Student: The target is thioredoxin from Cellulomonas, with this sequence: MSTVDVTDLTFEHEVLRSDLPVVVDFWAEWCGPCRLVSPVIEELSEEYAGRVKFVKVDTEENPGLREDMRVQSIPYLAFFTGGELENGLIGARPKAVIKEAVEELLAARETQSGS

The starting minibinder is: SEELRELEELVRKKIERLRRAKERGDEEEIEFLKFLASVYRFQGKQLGEEHPEAVEDYESFMAALRELERLLSQ

Co-folded model of the target and the binder:
Amino acid sequence: MSTVDVTDLTFEHEVLRSDLPVVVDFWAEWCGPCRLVSPVIEELSEEYAGRVKFVKVDTEENPGLREDMRVQSIPYLAFFTGGELENGLIGARPKAVIKEAVEELLAARETQSGS
Amino acid sequence: SEELRELEELVRKKIERLRRAKERGDEEEIEFLKFLASVYRFQGKQLGEEHPEAVEDYESFMAALRELERLLSQ
């Protein structure tokens, strides 16, 4: 399953109303290091299909989200469950680091659900 | 810290935005503001740790953030 492009207009539906934990990739075309993260996010989106939703926000096309979230450095990965920010990773990080953060997000959700 | 004061100003703007959203029954905007409050809490905590001498700025920011969160819970 591929990533979903999210905008100022679709963020509520795609992220806040998601039943799954969500990883948000804030990026921009001018951002060289973002190009290193994008293929990793695509790989993880397939690996975690049905368990974690991966979305992308183009910060140049979505200045509202950029300003409102005070996104000052990209790439930036924001990790959400239940509509709350649980973690954030700044900069191009290796797949292993990103995957560890995804696993921590899943562990936190399962503790809350009492499974 | 100038960064904490800037973040507090952003929170205060969101309090006003929330009041208007509540008046209109704009549930999507309210949910978005709840999300933003979680972002500001995360960022504020990080800035407070980076600037431990800025106790008054941190407390002022936290007061604004708690007000936003209180209004969101109503």
């Amino acid at each position: 399953m591929s990533t979903v492009d999210v905008t100022d207009l679709t963020f509520e539906h795609e992220v806040l109303r998601s039943d799954l934990p969500v990883v948000v990739d804030f990026w921009a075309e001018w951002c060289g290091p973002c190009r290193l993260v994008s293929p990793v996010i695509e790989e993880l989106s397939e690996e975690y299909a049905g368990r974690v939703k991966f979305v992308k926000v183009d910060t140049e096309e979505n200045p509202g989200l950029r300003e409102d979230m005070r996104v000052q450095s990209i790439p930036y990965l924001a990790f959400f469950t239940g509509g709350e920010l649980e973690n954030g990773l700044i900069g191009a990080r290796p797949k292993a680091v990103i995957k560890e953060a995804v696993e921590e997000l899943l562990a936190a959700r399962e503790t809350q659900s009492g499974s | 810290s100038e960064e904490l004061r800037e973040l507090e100003e952003l929170v205060r703007k969101k309090i006003e935005r929330l009041r208007r959203a509540k008046e209109r029954g704009d549930e999507e905007e309210i949910e978005f503001l709840k999300f933003l409050a979680s972002v500001y809490r995360f960022q504020g905590k990080q800035l407070g740790e980076e600037h431990p001498e800025a106790v008054e700025d941190y407390e002022s920011f936290m007061a604004a953030l708690r007000e936003l969160e209180r209004l969101l819970s109503q």

Tutor: Every structure and binding outcome we discuss is a computational prediction, not a measurement.

Student: What does E31R, in the binder's second helix, do?

Tutor: Predicted affinity is higher. Glu31 only grazes the target's Glu12, whereas Arg31 forms a salt bridge with it. Pairing opposite charges apparently outweighs having the target's positive Arg17 nearby. This variant becomes the running best.

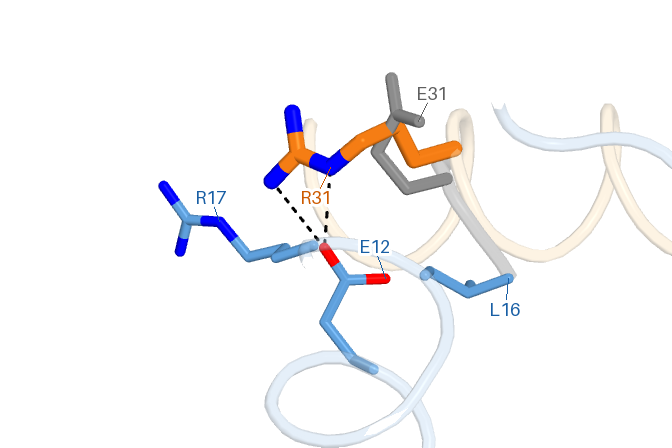
E31R, with the old side chain in gray, the new one in orange, and target residues Glu12, Leu16 and Arg17 in blue. Each close-up shows one of several predicted models, with close polar atoms joined by dashes; the text counts only contacts that most of the models share.

Student: And V39F/Q43A, further along that helix?

Tutor: The modelled interface deteriorates sharply, so neither change stays. Val39 rests against the target's Met69 and Leu85, and Gln43 hydrogen-bonds to the Met69 backbone. The variant has no reliable placement on the target. Phenylalanine may be too bulky, and alanine's side chain cannot hydrogen-bond, but their effects can't be separated.

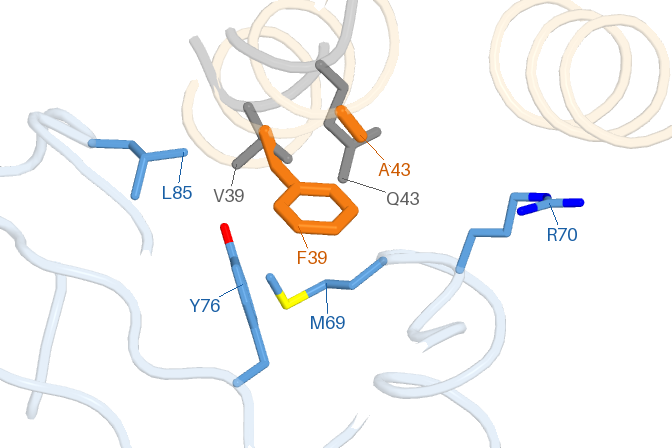
V39F/Q43A, with target residues Met69, Arg70, Tyr76 and Leu85.

Student: How does F35I/S38W fare?

Tutor: Predicted affinity is far lower, and the pair is dropped. Phe35 sits among the target's hydrophobic Phe11, Leu16, Met69 and Phe80, while Ser38 touches target Glu84 and hydrogen-bonds to the Leu85 backbone. How the variant docks is uncertain. Tryptophan might not fit serine's space, though either change could be responsible.

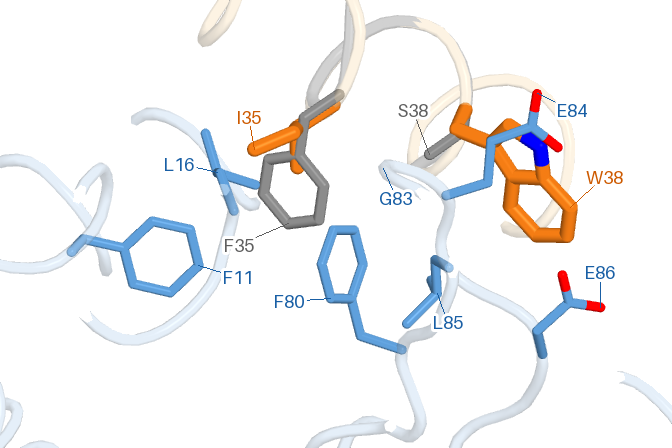
F35I/S38W laid onto the earlier design's pose, with target residues including Phe11, Leu16, Phe80, Glu84 and Leu85.

Student: What about L10I, in the first helix?

Tutor: It gives much lower predicted affinity, so leucine stays. Both side chains lie against the target's Arg70. That arginine gains contacts with the binder's Leu7 and Gln43 but loses its salt bridge to binder Glu6. These shifts don't clearly explain so large a drop.

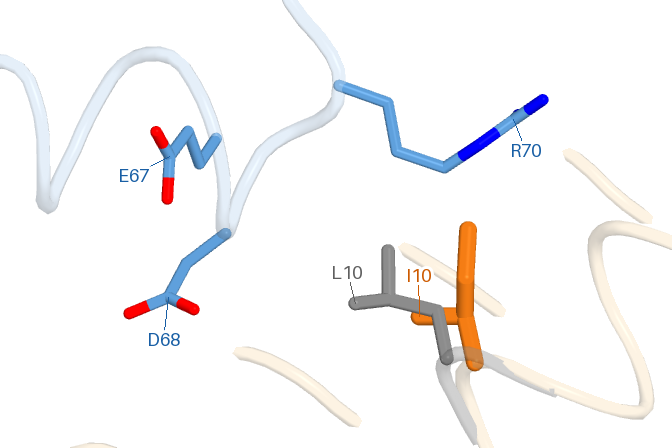
L10I beside target residues Glu67, Asp68 and Arg70.

Student: What happens with E28Y, early in the second helix?

Tutor: The modelled interface deteriorates, and the running best stands. Glu28 lies against the target's Glu12 despite their like charges. Tyrosine keeps the contact and removes the repulsion, so the contacts don't account for this result.

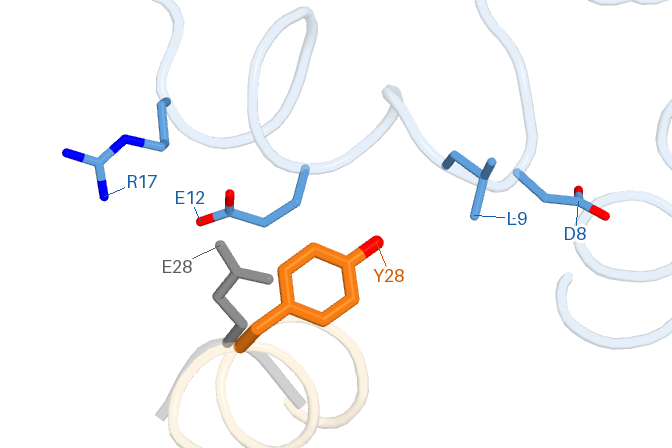
E28Y, with target residues Asp8, Leu9, Glu12 and Arg17.

Student: And Q43L?

Tutor: Predicted affinity is lower, so glutamine is retained. Leucine touches the target's Arg70 but gives up the hydrogen bond to the Met69 backbone, and the binder's Leu10 loses its Arg70 contact. A polar group able to reach that backbone seems more useful than a hydrophobic one.

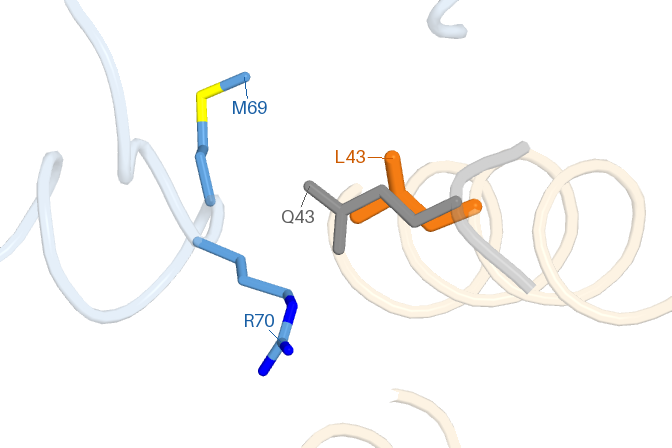
Q43L near target residues Met69 and Arg70.

Student: L10Y/F42W changes both helices. What follows?

Tutor: The modelled interface improves, making this the running best. Tyr10 keeps leucine's contact with target Arg70 and adds packing and a hydrogen bond to Glu67. Phe42 lies along the target's strand at Leu85, Glu86 and Asn87; the broader Trp42 covers Leu85, Asn87 and Gly88. The binder's Leu7, Tyr40 and Gln43 also gain Arg70 contacts, while its Lys14 loses packing against target Asp68. Either change, or both, could supply the gain.

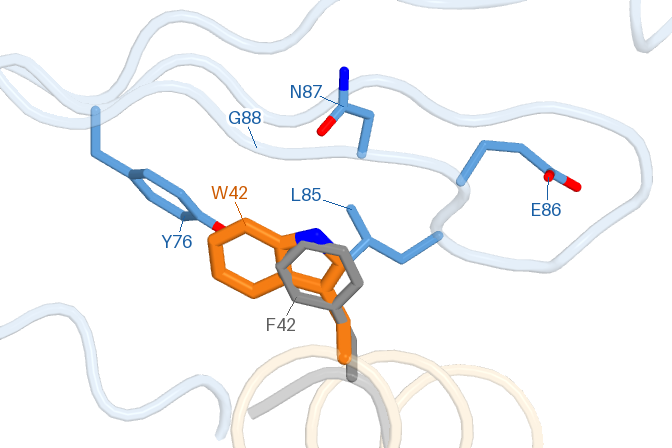
F42W, with target residues Tyr76, Leu85, Glu86, Asn87 and Gly88.

Student: What does E28L do to that design?

Tutor: It lowers predicted affinity and is discarded. Leucine touches the target's Glu12 as glutamate does, but the binder's Phe32 loses contact with target Leu16. As with tyrosine, removing the negative charge brings no benefit.

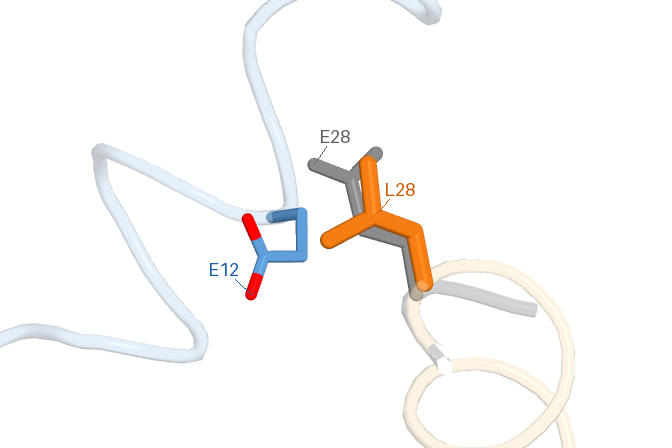
E28L next to the target's Glu12.

Student: And R31E, restoring the starting residue?

Tutor: Predicted affinity is lower, so Arg31 stays. The salt bridge to target Glu12 disappears, and glutamate finds no lasting partner. The binder's Glu28 and Phe32 also lose their contacts with Glu12 and Leu16, respectively. This supports the value of a positive charge here.

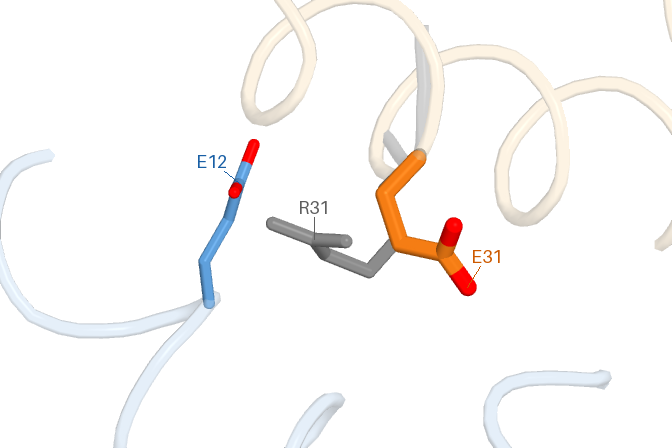
R31E, with the target's Glu12.

Student: How about L7G, in the first helix?

Tutor: Predicted affinity is essentially unchanged, and the running best keeps leucine. Leu7 leans on the target's Arg70, which glycine hardly reaches. Binder Gln43 also lets go of Arg70, while Lys14 and Trp42 gain packing against target Asp68 and Tyr76, respectively. The gains may offset the losses.

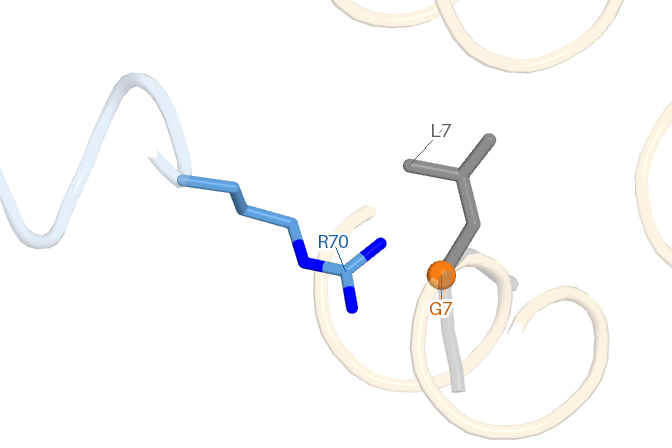
L7G beside the target's Arg70.

Student: What comes of E6D/L7P?

Tutor: The modelled interface deteriorates greatly, and both are left behind. Glu6 only brushes target Arg70, and Asp6 has no stable contact. Pro7 loses most of leucine's Arg70 contact, and binder Tyr10 shifts its hydrogen bonding from the target's Glu67 side chain to the backbone of Glu67 and Asp68. Since glycine is tolerated at 7, lost packing alone is an unlikely cause. Proline may distort the helix, but its effect isn't isolated.

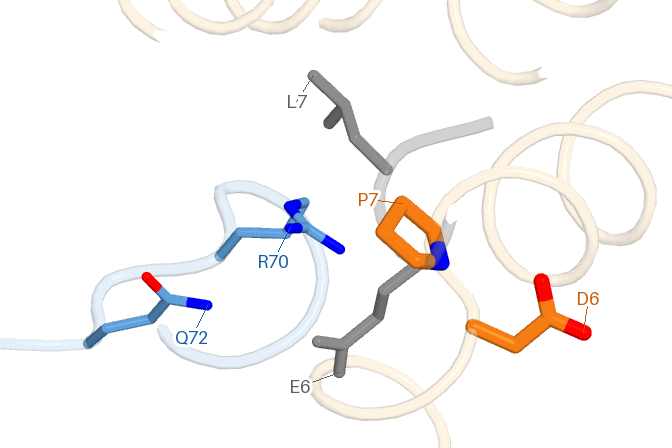
E6D/L7P, with target residues Arg70 and Gln72.

Student: And F35V?

Tutor: Predicted affinity stays about level, so the running best is unchanged. Valine keeps the target's Leu16 and Phe80 but no longer reaches Phe11 or Met69, and binder Arg31 loses packing against target Glu12. This hydrophobic patch apparently doesn't require an aromatic ring.

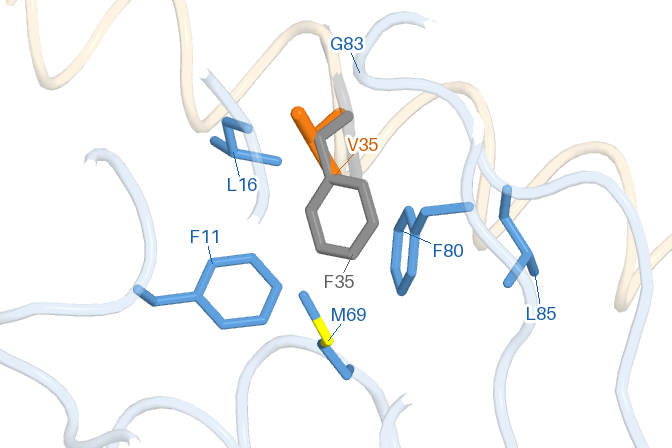
F35V among target residues Phe11, Leu16, Met69, Phe80, Gly83 and Leu85.

Student: What is the effect of W42Y?

Tutor: The modelled interface deteriorates, so tryptophan remains. Tyrosine keeps the target's Leu85 and Asn87, trades packing against Gly88 for Glu86, and hydrogen-bonds to Asn87 and the Gly88 backbone. Binder Leu36 also loses target Met69. Tryptophan's broad face may be worth more than hydrogen bonds that must compete with water.

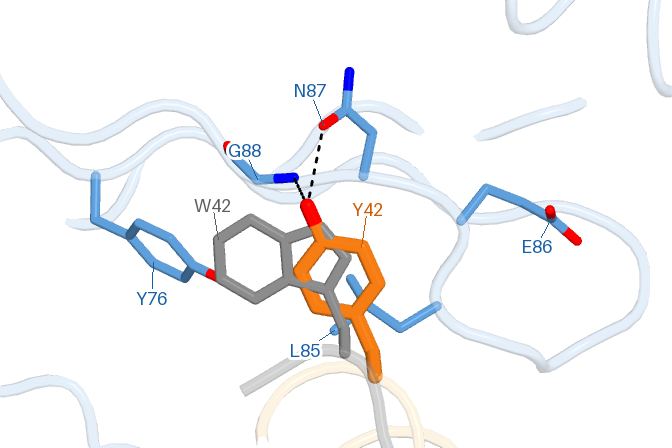
W42Y, with target residues Tyr76 and Leu85 through Gly88.

Student: How does F32L, in the second helix, turn out?

Tutor: Predicted affinity is far lower, and Phe32 is kept. Its ring spans the target's Phe11, Leu16, Leu65 and Asp68, whereas leucine reaches only Leu16. Binder Arg31 loses packing against target Glu12 too. Hydrophobicity alone seems insufficient here without the ring's reach.

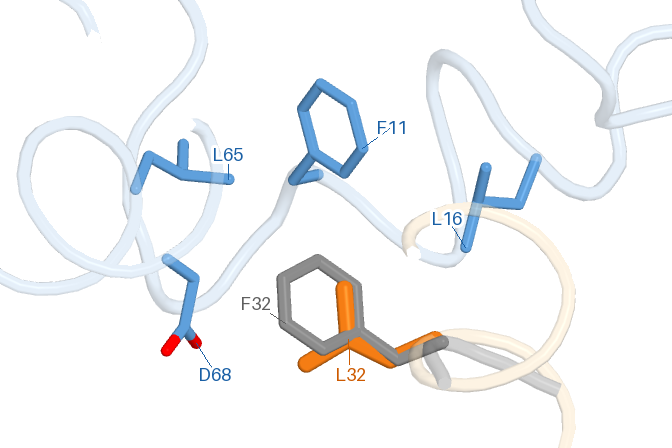
F32L among target residues Phe11, Leu16, Leu65 and Asp68.

Student: And R31Q?

Tutor: That lowers predicted affinity, so arginine stays. Neutral glutamine only skims the target's Glu12 and Leu16 and cannot form arginine's salt bridge. A new bridge between binder Glu28 and target Arg17 apparently fails to compensate.

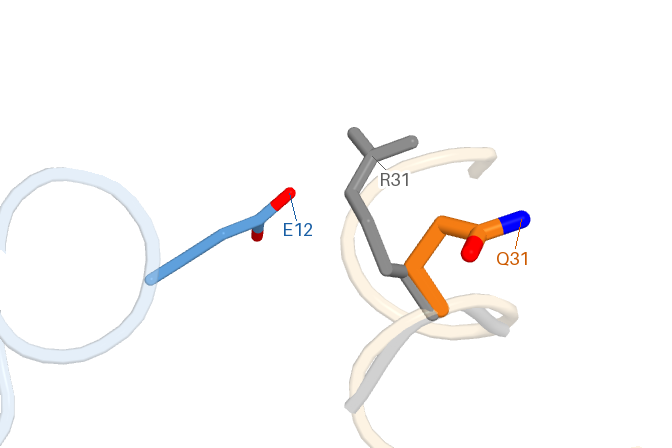
R31Q near the target's Glu12.

Student: What about F35M?

Tutor: The modelled interface improves, and Met35 joins the running best. It contacts the same target residues as phenylalanine: Phe11, Leu16, Met69 and Phe80. Meanwhile binder Arg31 gains contact with Leu16, and binder Lys34 gains packing and a salt bridge with target Glu84. Flexible methionine may fill the patch while letting its neighbours settle closer.

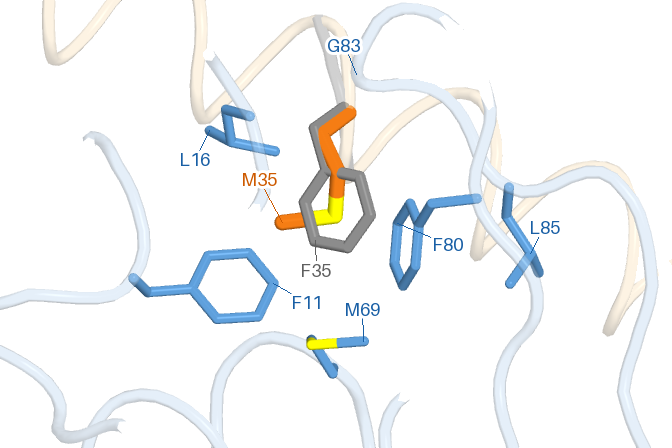
F35M, with target residues Phe11, Leu16, Met69, Phe80, Gly83 and Leu85.

Student: What does K14E, in the first helix, do?

Tutor: Predicted affinity is much lower, so lysine is retained. Lys14 lies against the target's Asp68 and forms a salt bridge with it, whereas the variant can't be placed with confidence. Swapping attraction for repulsion is the likely cause.

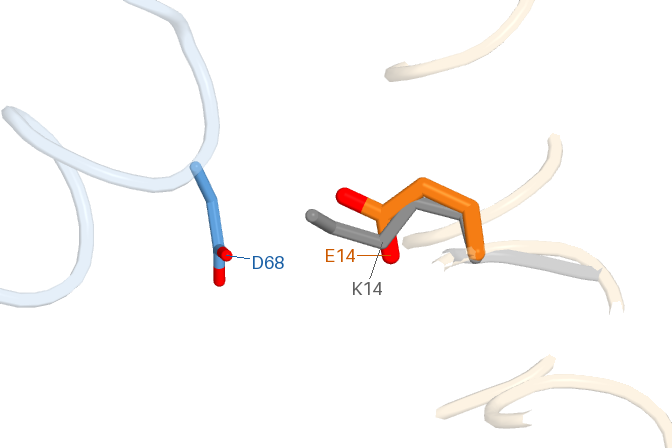
K14E laid onto the earlier design's pose, beside the target's Asp68.

Student: And E28F/S38R?

Tutor: The modelled interface deteriorates severely, and neither is adopted. Phe28 keeps glutamate's contact with target Glu12. Arg38 forms a salt bridge with target Glu84 but loses serine's packing and backbone hydrogen bond at Leu85. The binder's Arg31 and Phe32 also lose contact with target Leu16, and Arg31 loses packing against Arg17. Both changes may contribute.

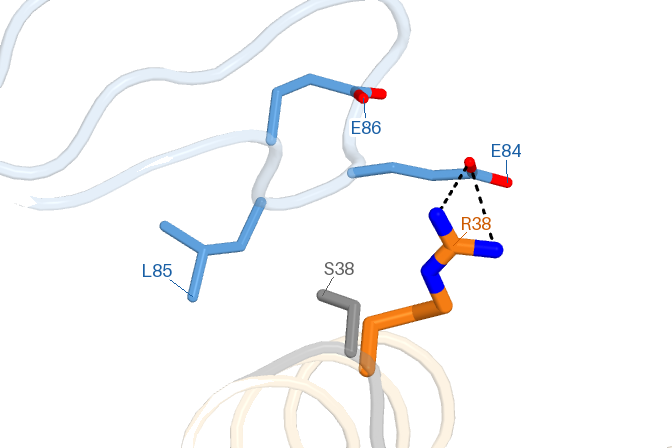
S38R, with target residues Glu84, Leu85 and Glu86.

Student: Which design is best overall?

Tutor: The one carrying L10Y/E31R/F35M/F42W. Its interface is confidently modelled, and its predicted affinity is far higher than the starting design's. Its sequence is: SEELRELEEYVRKKIERLRRAKERGDEEEIRFLKMLASVYRWQGKQLGEEHPEAVEDYESFMAALRELERLLSQ

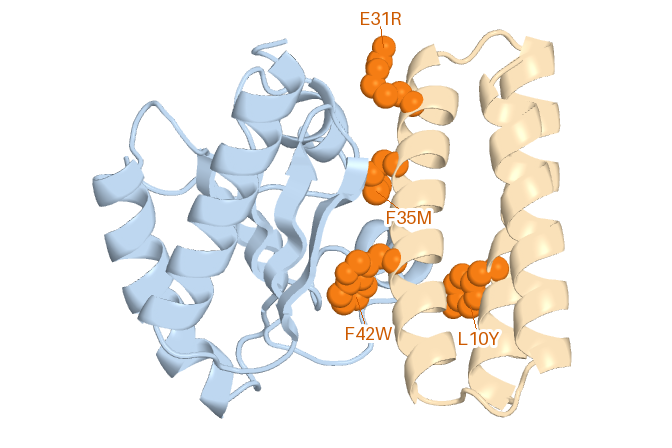
The whole final complex, with the target pale blue, the binder pale orange and the L10Y/E31R/F35M/F42W side chains as orange spheres.

Student: So what does this target want from a binder?

Tutor: The predictions favor a hydrophobic centre on the second helix: Phe32 spanning the target's Phe11, Leu16 and Leu65, flexible Met35 in the adjoining patch, and broad Trp42 along the strand from Leu85 to Gly88. Around it they favor positive side chains facing the target's acids, with Lys14 at Asp68 and Arg31 at Glu12, and a hydrogen bond from Gln43 to the target's Met69 backbone. The binder's Tyr10 and small Ser38 and Val39 also look suitable, though that evidence comes from paired changes.

They argue against reversing the charge at 14, losing it at 31, shrinking the rings at 32 or 42, isoleucine at 10, and hydrophobic replacements at 28 or 43. Bulky residues at 38 or 39 and proline in the first helix are probably best avoided too.